User: The target is a cystatin domain-containing protein from the zebra mussel, Dreissena polymorpha, and the binder is a 70-residue minibinder.

Target sequence: MAAISCKILALTALVTMVQASSLSSFTLGGKEPMDSNDLEVDEIANFAANDIGSEYSVESVLKAQKQLVNGINYFLTIRISKSESIQARTCDVLVFNPPGTESYSLTSFSCY

Starting design: QQMLMMLMLEFNRLQRRLQRLQQAQERARQQGQQQGDEQQRERIRRTIERREREMQQLRTMMLMMMMMMQ

Folding the sequences together gives this model.
């Protein structure tokens, strides 16, 4: 009882302090915004562009969101272009990271 | 439970990514002594800080779940 109470008190104090500062920014299953300047956003955008077509490169990331499911869904809006063309396309992409892996798979995309 | 396992897997993934970011930070410091790379070093630094906060949030959530399962 006393040893359990000390553990509970220490864990409760840590949880309370972190929860008060962090709860509003993280929701399981909800879509959470990502900073478009985040280096991992670049990685995911480049994966998606290359999987759409190996000739494409990413010019910019207009929007990025992530969703913690069984794994992680990434929802990006990216501008991509061919190296031999000045015309760019805007694509909405859904990329999935299976749980416990460093791999991505392009679930869907729609360019306009 | 499945949710706790999901959080543990994501925590481990973030830890691996943080290690790679720290390595990139060191490479950028060596290259950044040459002019022009201050923005990249700052971008790496902010990304590291964000990952550290996310890992702390996950650790707290995992601890909360373990307490509630008792």
């Amino acid at each position: 009882m006393a040893a359990i109470s000390c553990k509970i008190l220490a864990l409760t104090a840590l949880v309370t302090m972190v929860q008060a500062s962090s709860l509003s920014s993280f929701t399981l299953g909800g879509k959470e915004p990502m900073d478009s300047n985040d280096l991992e956003v670049d990685e995911i955008a480049n994966f998606a562009a290359n999987d759409i077509g190996s000739e494409y490169s990413v010019e910019s990331v207009l929007k990025a969101q992530k969703q913690l499911v069984n794994g992680i869904n990434y929802f990006l809006t990216i501008r991509i272009s061919k190296s031999e063309s000045i015309q760019a396309r805007t694509c909405d992409v859904l990329v999935f990271n299976p749980p416990g892996t460093e791999s991505y798979s392009l679930t869907s995309f729609s360019c306009y | 439970q499945q949710m706790l396992m999901m959080l543990m897997l994501e925590f481990n993934r973030l830890q691996r990514r943080l290690q790679r970011l720290q390595q990139a930070q060191e490479r950028a410091r060596q290259q950044g002594q040459q002019q022009g790379d201050e923005q990249q070093r700052e971008r790496i630094r902010r990304t590291i800080e964000r990952r550290e906060r996310e890992m702390q949030q996950l650790r707290t959530m995992m601890l909360m779940m373990m307490m509630m399962m008792q």

How does this design sit on the target?

Advisor: Every structure and outcome here reflects a computed view of the interface rather than a laboratory measurement. The binder uses two helices. On helix 1, Met3, Met6, Leu9 and Glu10 cover a largely nonpolar target surface that includes Leu28, Leu68, Ile72 and Pro99. Further along, Arg13, Arg16, Arg17 and Arg20 face the target's acidic Glu40, Glu43 and Glu102.

On helix 2, Arg43, Arg50 and Arg51 pair with target aspartates, while Ile44 and Thr47 rest against target Leu39. Binder Glu54 forms a salt bridge with target Lys66, and binder Leu58 and Met61 lie against target Phe26.

User: What does the first step, L21M, do?

Advisor: Predicted affinity falls. Leu21, on binder helix 1, only grazes target Leu39, and with methionine the binder has no reliable placement. So faint a contact does not explain the loss. The starting design remains the parent sequence, the best so far and the base for the next swap.

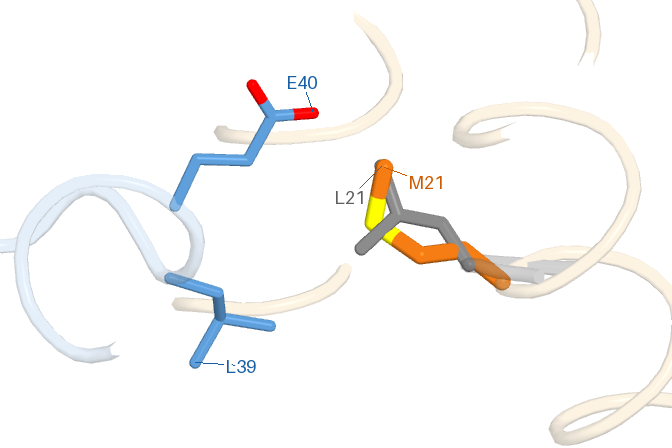
L21M is overlaid on the parent's pose near target Leu39 and Glu40, with the old side chain gray, the new one orange and target residues blue. These views use one predicted model apiece and draw its polar contacts as dashes; some don't hold up in repeat predictions, and the text doesn't count them.

User: What about R20L+T60P?

Advisor: Predicted binding is about the same, so neither swap is kept. Leucine gives up binder Arg20's salt bridge to target Glu102, while binder Arg13 gains contact with target Ile72. Position 60, on helix 2, has no lasting target contact as threonine or proline. The Arg20 bridge seems dispensable, perhaps because neighboring arginines also reach that glutamate.

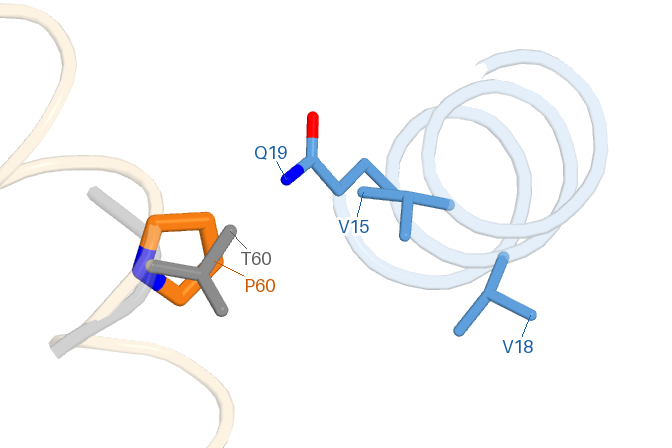
T60P is shown with target Val15, Val18 and Gln19.

User: How does E10V fare?

Advisor: It is expected to be a much stronger binder. On helix 1, Glu10 lies against target Leu68 and Ile72, whereas valine meets Leu68 and Pro99. The likely benefit is replacing a charge, costly to bury, with a compact hydrophobic group.

Other contacts shift too: binder Met6 reaches target Pro99, binder Arg13 moves a hydrogen bond from target Tyr74 to Asn97, and binder Met61 leaves target Phe26. E10V joins the parent sequence.

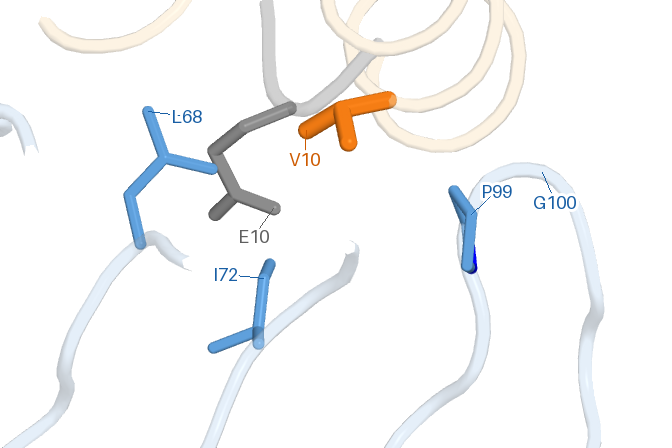
E10V is shown among target Leu68, Ile72, Pro99 and Gly100.

User: And R13E on that parent?

Advisor: Predicted affinity falls sharply. Binder Arg13 forms salt bridges with target Glu40 and Glu102, and hydrogen bonds with Asn97, Tyr104 and the Thr101 backbone. Glutamate cannot donate those bonds and would bring negative charge to an acidic patch, which may be why no dependable pose emerges. Arginine stays.

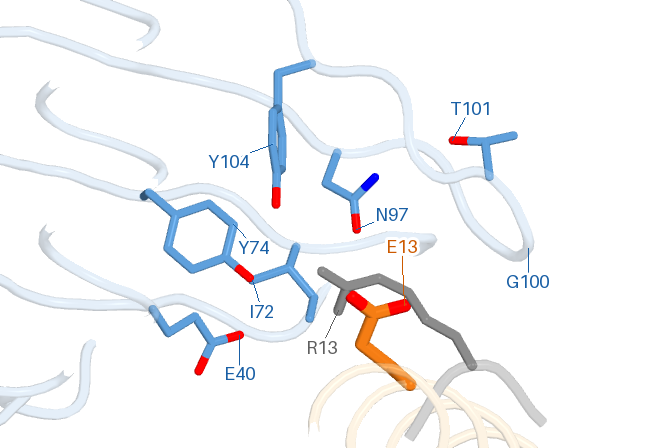
R13E appears with target residues including Glu40, Asn97, Thr101 and Tyr104.

User: What happens with L9F?

Advisor: This is a far poorer predicted binder, and the swap is dropped. Leu9, on helix 1, touches target Pro99, and phenylalanine touches both Pro99 and Gly100. However, binder Met6 and Val10 lose target Pro99, and binder Arg13 loses its packing against target Gly100. The bulky ring may crowd its neighbors off this loop, and their new contacts with target Val69 and Tyr74 apparently do not compensate.

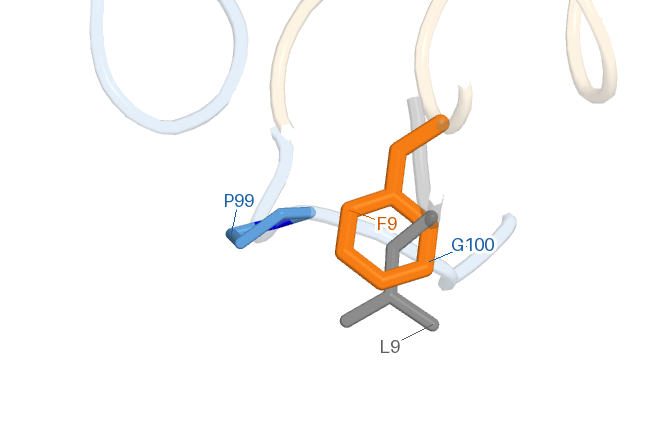
L9F is drawn beside target Pro99 and Gly100.

User: How about R13Y+L58F?

Advisor: The pair underperforms badly in silico and is discarded. In the parent, binder Arg13 holds its polar network and Leu58, on helix 2, leans on target Phe26. The variant cannot be placed with confidence. Tyrosine lacks arginine's charge and phenylalanine needs more room than leucine, so either could be responsible.

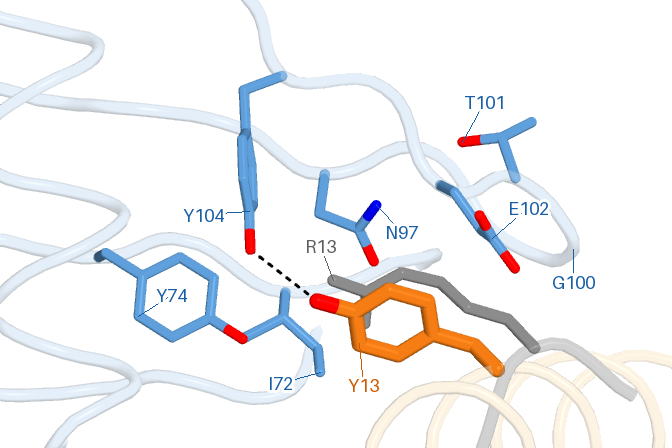
R13Y is shown with target residues including Tyr74, Asn97, Glu102 and Tyr104.

User: What comes of L21V+R43S?

Advisor: Predicted binding is much weaker, with no settled pose, so the parent stands. Arg43, on helix 2, pairs with target Asp42, bonds to the Asn37 backbone and lies against Leu39. Serine is probably too short to do the same. Yet binder Leu21, despite barely reaching the target, is sensitive to methionine, so valine there may also contribute.

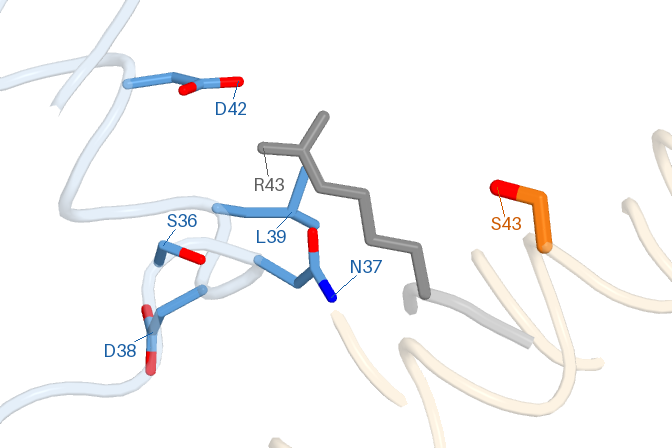
R43S is overlaid on the parent's pose near target Asn37, Leu39 and Asp42.

User: And R16L+R17P?

Advisor: This variant is expected to be a far weaker binder and is set aside. On helix 1, Arg16 engages target Glu102 and the Gly100 backbone, while binder Arg17 bridges to target Glu40, Glu43 and Glu102. The variant has no clear binding position. Both charges disappear, and proline, lacking a backbone amide hydrogen, may also disrupt the helix.

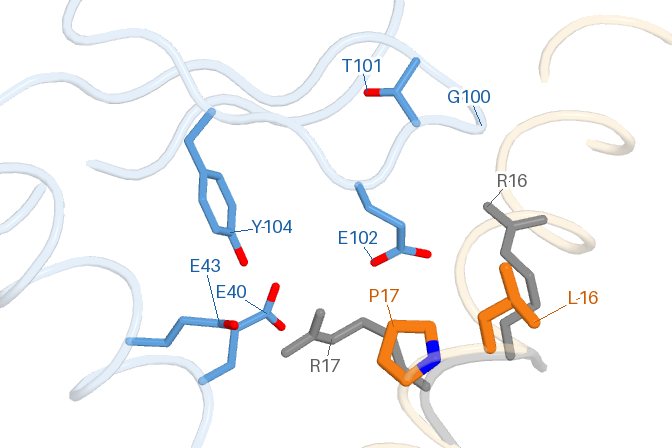
R16L+R17P is laid onto the parent's pose near target Glu40, Glu43, Gly100 and Glu102.

User: What does E54D+T60M do?

Advisor: It outperforms the parent in silico. On helix 2, Asp54 keeps glutamate's salt bridge to target Lys66 and its contact with Phe26, and adds a hydrogen bond to Ser24. Binder Thr60 touches target Leu14 in this parent, whereas Met60 has no consistent partner. Binder Val10 and Met61 also gain target Ile72 and Leu68, respectively.

The shorter acid may let the helix sit more snugly, though neither swap is tested alone. Both enter the parent sequence alongside E10V.

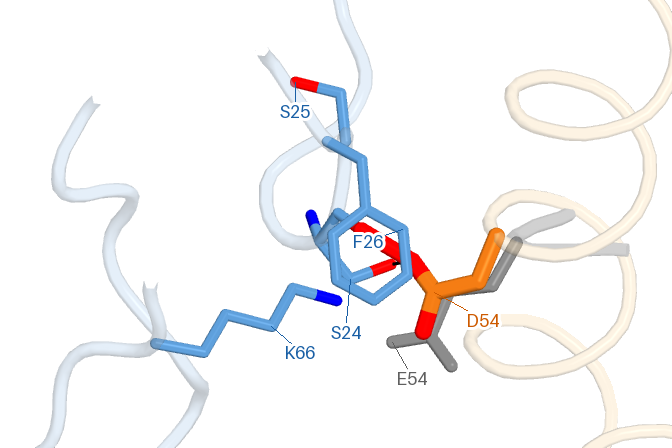
E54D is shown with target Ser24, Ser25, Phe26 and Lys66.

User: How does L58A compare with that?

Advisor: Predicted affinity falls steeply, so leucine stays. Binder Leu58 sits against the ring of target Phe26, and with alanine no trustworthy pose is found. A lone methyl group probably leaves a gap in this hydrophobic contact.

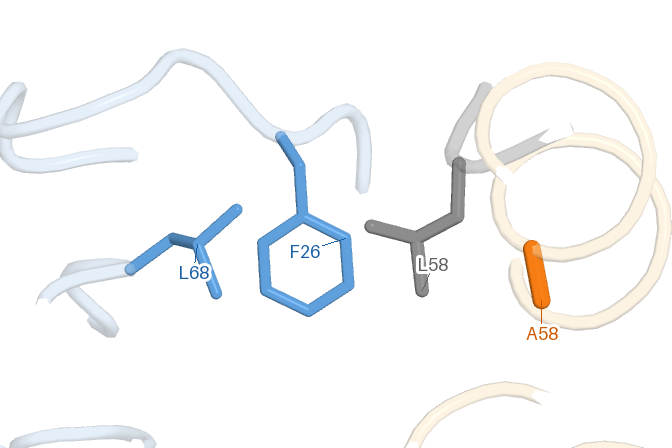
L58A is overlaid on the parent's pose beside target Phe26 and Leu68.

User: What about L14Y+Q23R?

Advisor: Predicted affinity hardly moves, and the parent is retained. On helix 1, Leu14 just brushes target Phe26, while the larger tyrosine settles against Phe26 and Ile72. Binder position 23 makes no regular target contact either way. The extra packing brings no evident net benefit.

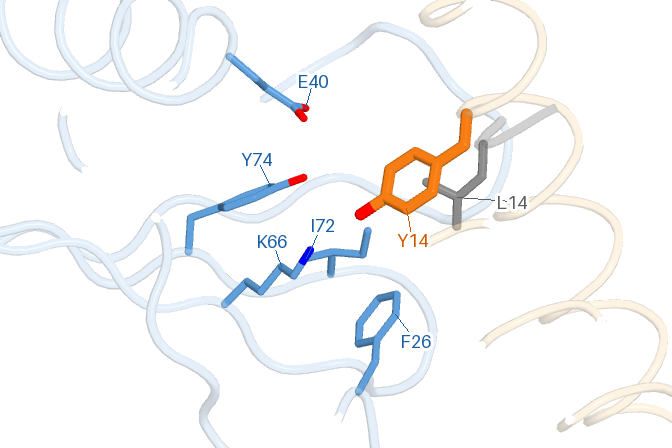
L14Y appears with target residues including Phe26, Ile72 and Tyr74.

User: What is the result of R17M+R50D?

Advisor: The pair performs about as well as the parent in silico and is not adopted. Binder Met17 still touches target Glu40 but loses arginine's salt bridges. On helix 2, Asp50 replaces bridges to target Asp35 and Asp38 with a nearby like charge. Binder Leu21 gains packing against target Leu39, but the contacts do not really explain why these electrostatic losses are tolerated.

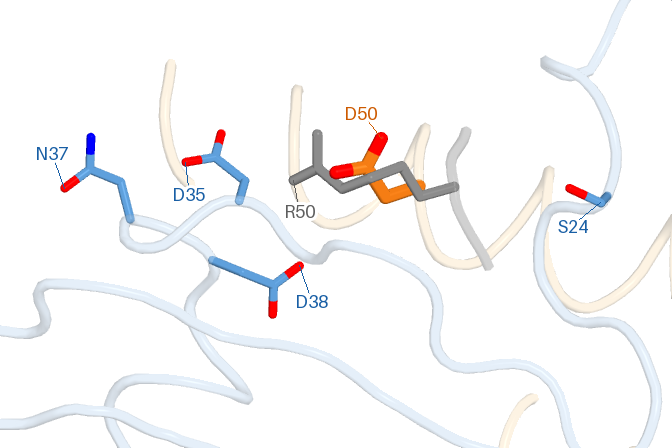
R50D is drawn with target Ser24, Asp35, Asn37 and Asp38.

User: And D54H+Q57N?

Advisor: This is a much poorer predicted binder, so the parent holds. Binder Asp54 engages target Ser24, Phe26 and Lys66, while Gln57, a turn along helix 2, touches target Phe26 and bonds to its backbone. The variant's placement is uncertain. Histidine would forfeit the salt bridge, and the shorter asparagine might miss the backbone, but this step cannot separate the two.

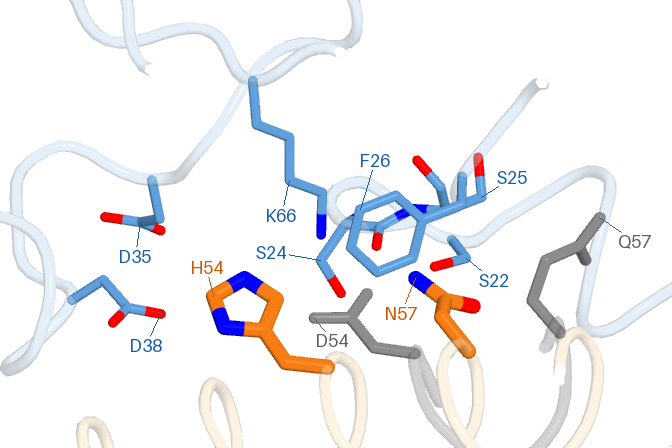
D54H+Q57N is laid onto the parent's pose near target Ser24, Phe26 and Lys66.

User: How does Q39E+Q57N do?

Advisor: Predicted binding is essentially unchanged, and neither swap carries forward. Position 39, on helix 2, has no stable target contact before or after. Binder Asn57 loses the backbone bond and only skims target Ser25 and Phe26. That this is tolerated points to D54H as the likelier cause of the previous step's loss.

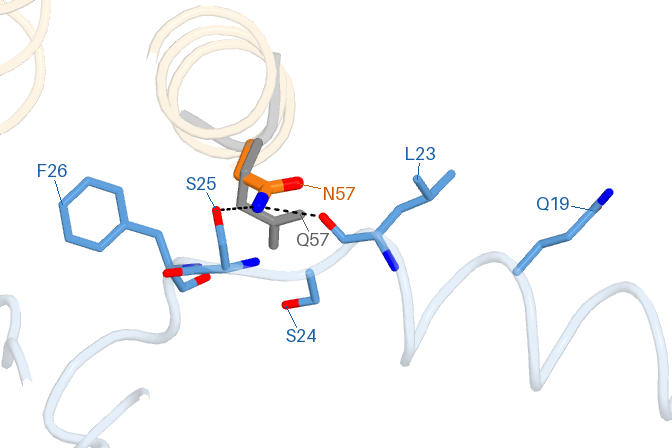
Q57N is shown with target residues including Ser24, Ser25 and Phe26.

User: What about L14Y+Q40M?

Advisor: Predicted affinity stays roughly level, leaving the parent in place. Binder Tyr14 again reaches target Phe26 and Ile72, and position 40, on helix 2, only grazes target Leu39 as either residue. With a different companion swap, the tyrosine still shows no advantage.

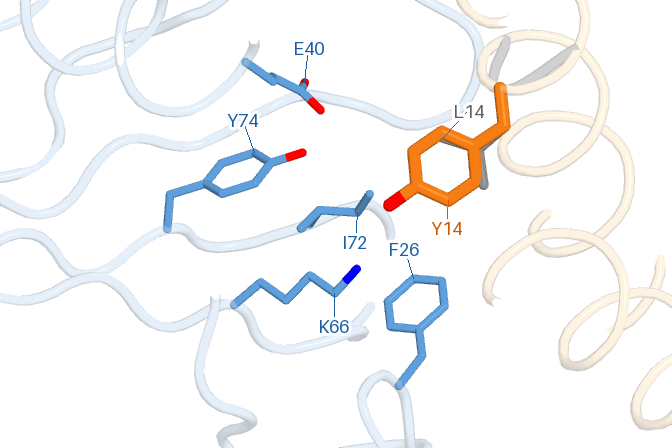
L14Y is shown near target Phe26 and Ile72, with the parent laid onto the variant's pose.

User: What follows from R13I+R20Q?

Advisor: Predicted binding is far weaker, no convincing pose remains, and the pair is dropped. Isoleucine cannot reproduce binder Arg13's polar network, and glutamine lacks the charge that pairs binder Arg20 with target Glu102. Since losing Arg20 is tolerated in an earlier step, position 13 is the more probable cause.

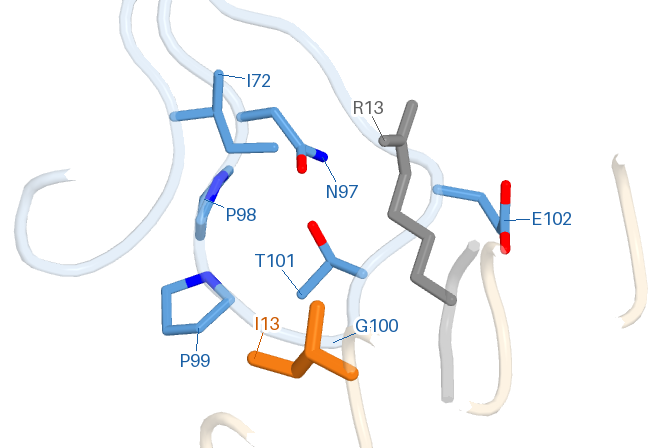
R13I is overlaid on the parent's pose near target Asn97, Gly100, Thr101 and Glu102.

User: And M5E?

Advisor: It is a comparable predicted binder, so the parent is unchanged. Position 5, on helix 1, has no persistent target contact as methionine or glutamate, which probably explains why the charge matters little. Binder Leu9 picks up target Gly100 without apparent benefit.

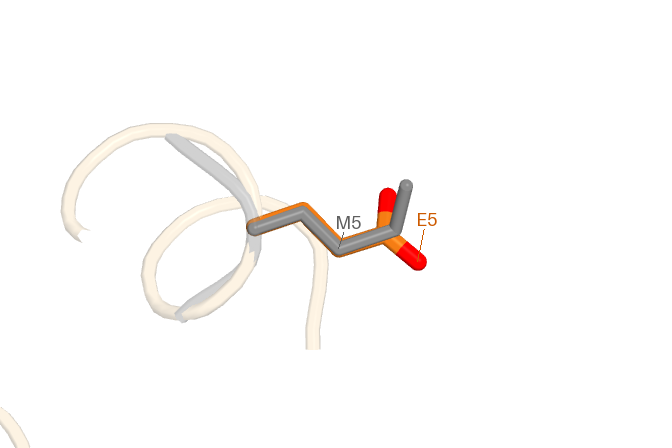
M5E is shown with the parent laid onto the variant's pose and no target residue close enough to draw.

User: Which design is best overall?

Advisor: The one carrying E10V+E54D+T60M, which is expected to be a much stronger binder than the start and has a confidently modelled interface.

Final sequence: QQMLMMLMLVFNRLQRRLQRLQQAQERARQQGQQQGDEQQRERIRRTIERRERDMQQLRMMMLMMMMMMQ

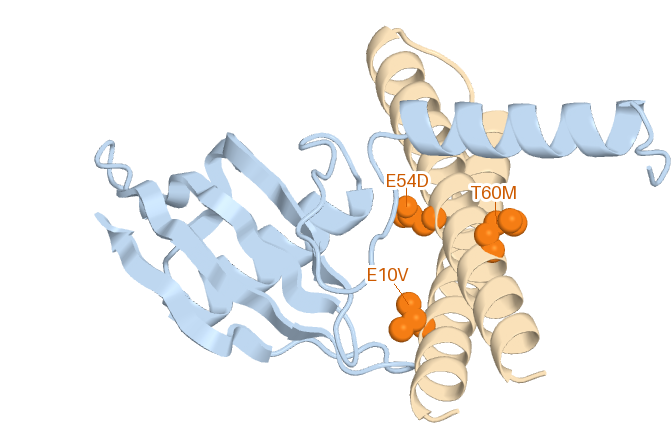
The final complex has the target in pale blue, the binder in pale orange and the side chains changed by E10V+E54D+T60M as orange spheres.

User: What does this target want from a binder?

Advisor: On helix 1, the predictions favor a compact hydrophobic residue at position 10 against target Leu68, Ile72 and Pro99, with leucine beside it at 9. They also favor arginine at binder position 13, bridging target Glu40 and Glu102 and donating hydrogen bonds nearby. Every variant that replaces it has much weaker predicted binding.

On helix 2, they favor leucine at 58 against target Phe26 and, on the evidence of paired swaps, a short acid at 54 near target Ser24 and Lys66. Binder Leu21 is worth keeping, and possibly Arg43. Salt bridges differ in value, since those of binder Arg17, Arg20 and Arg50 can be lost in some pairs with little predicted change.

The predictions argue against an acid at binder position 10 or 13, a bulky ring at 9 and a tiny side chain at 58. Less certainly, they also disfavor histidine at 54 and proline at 17.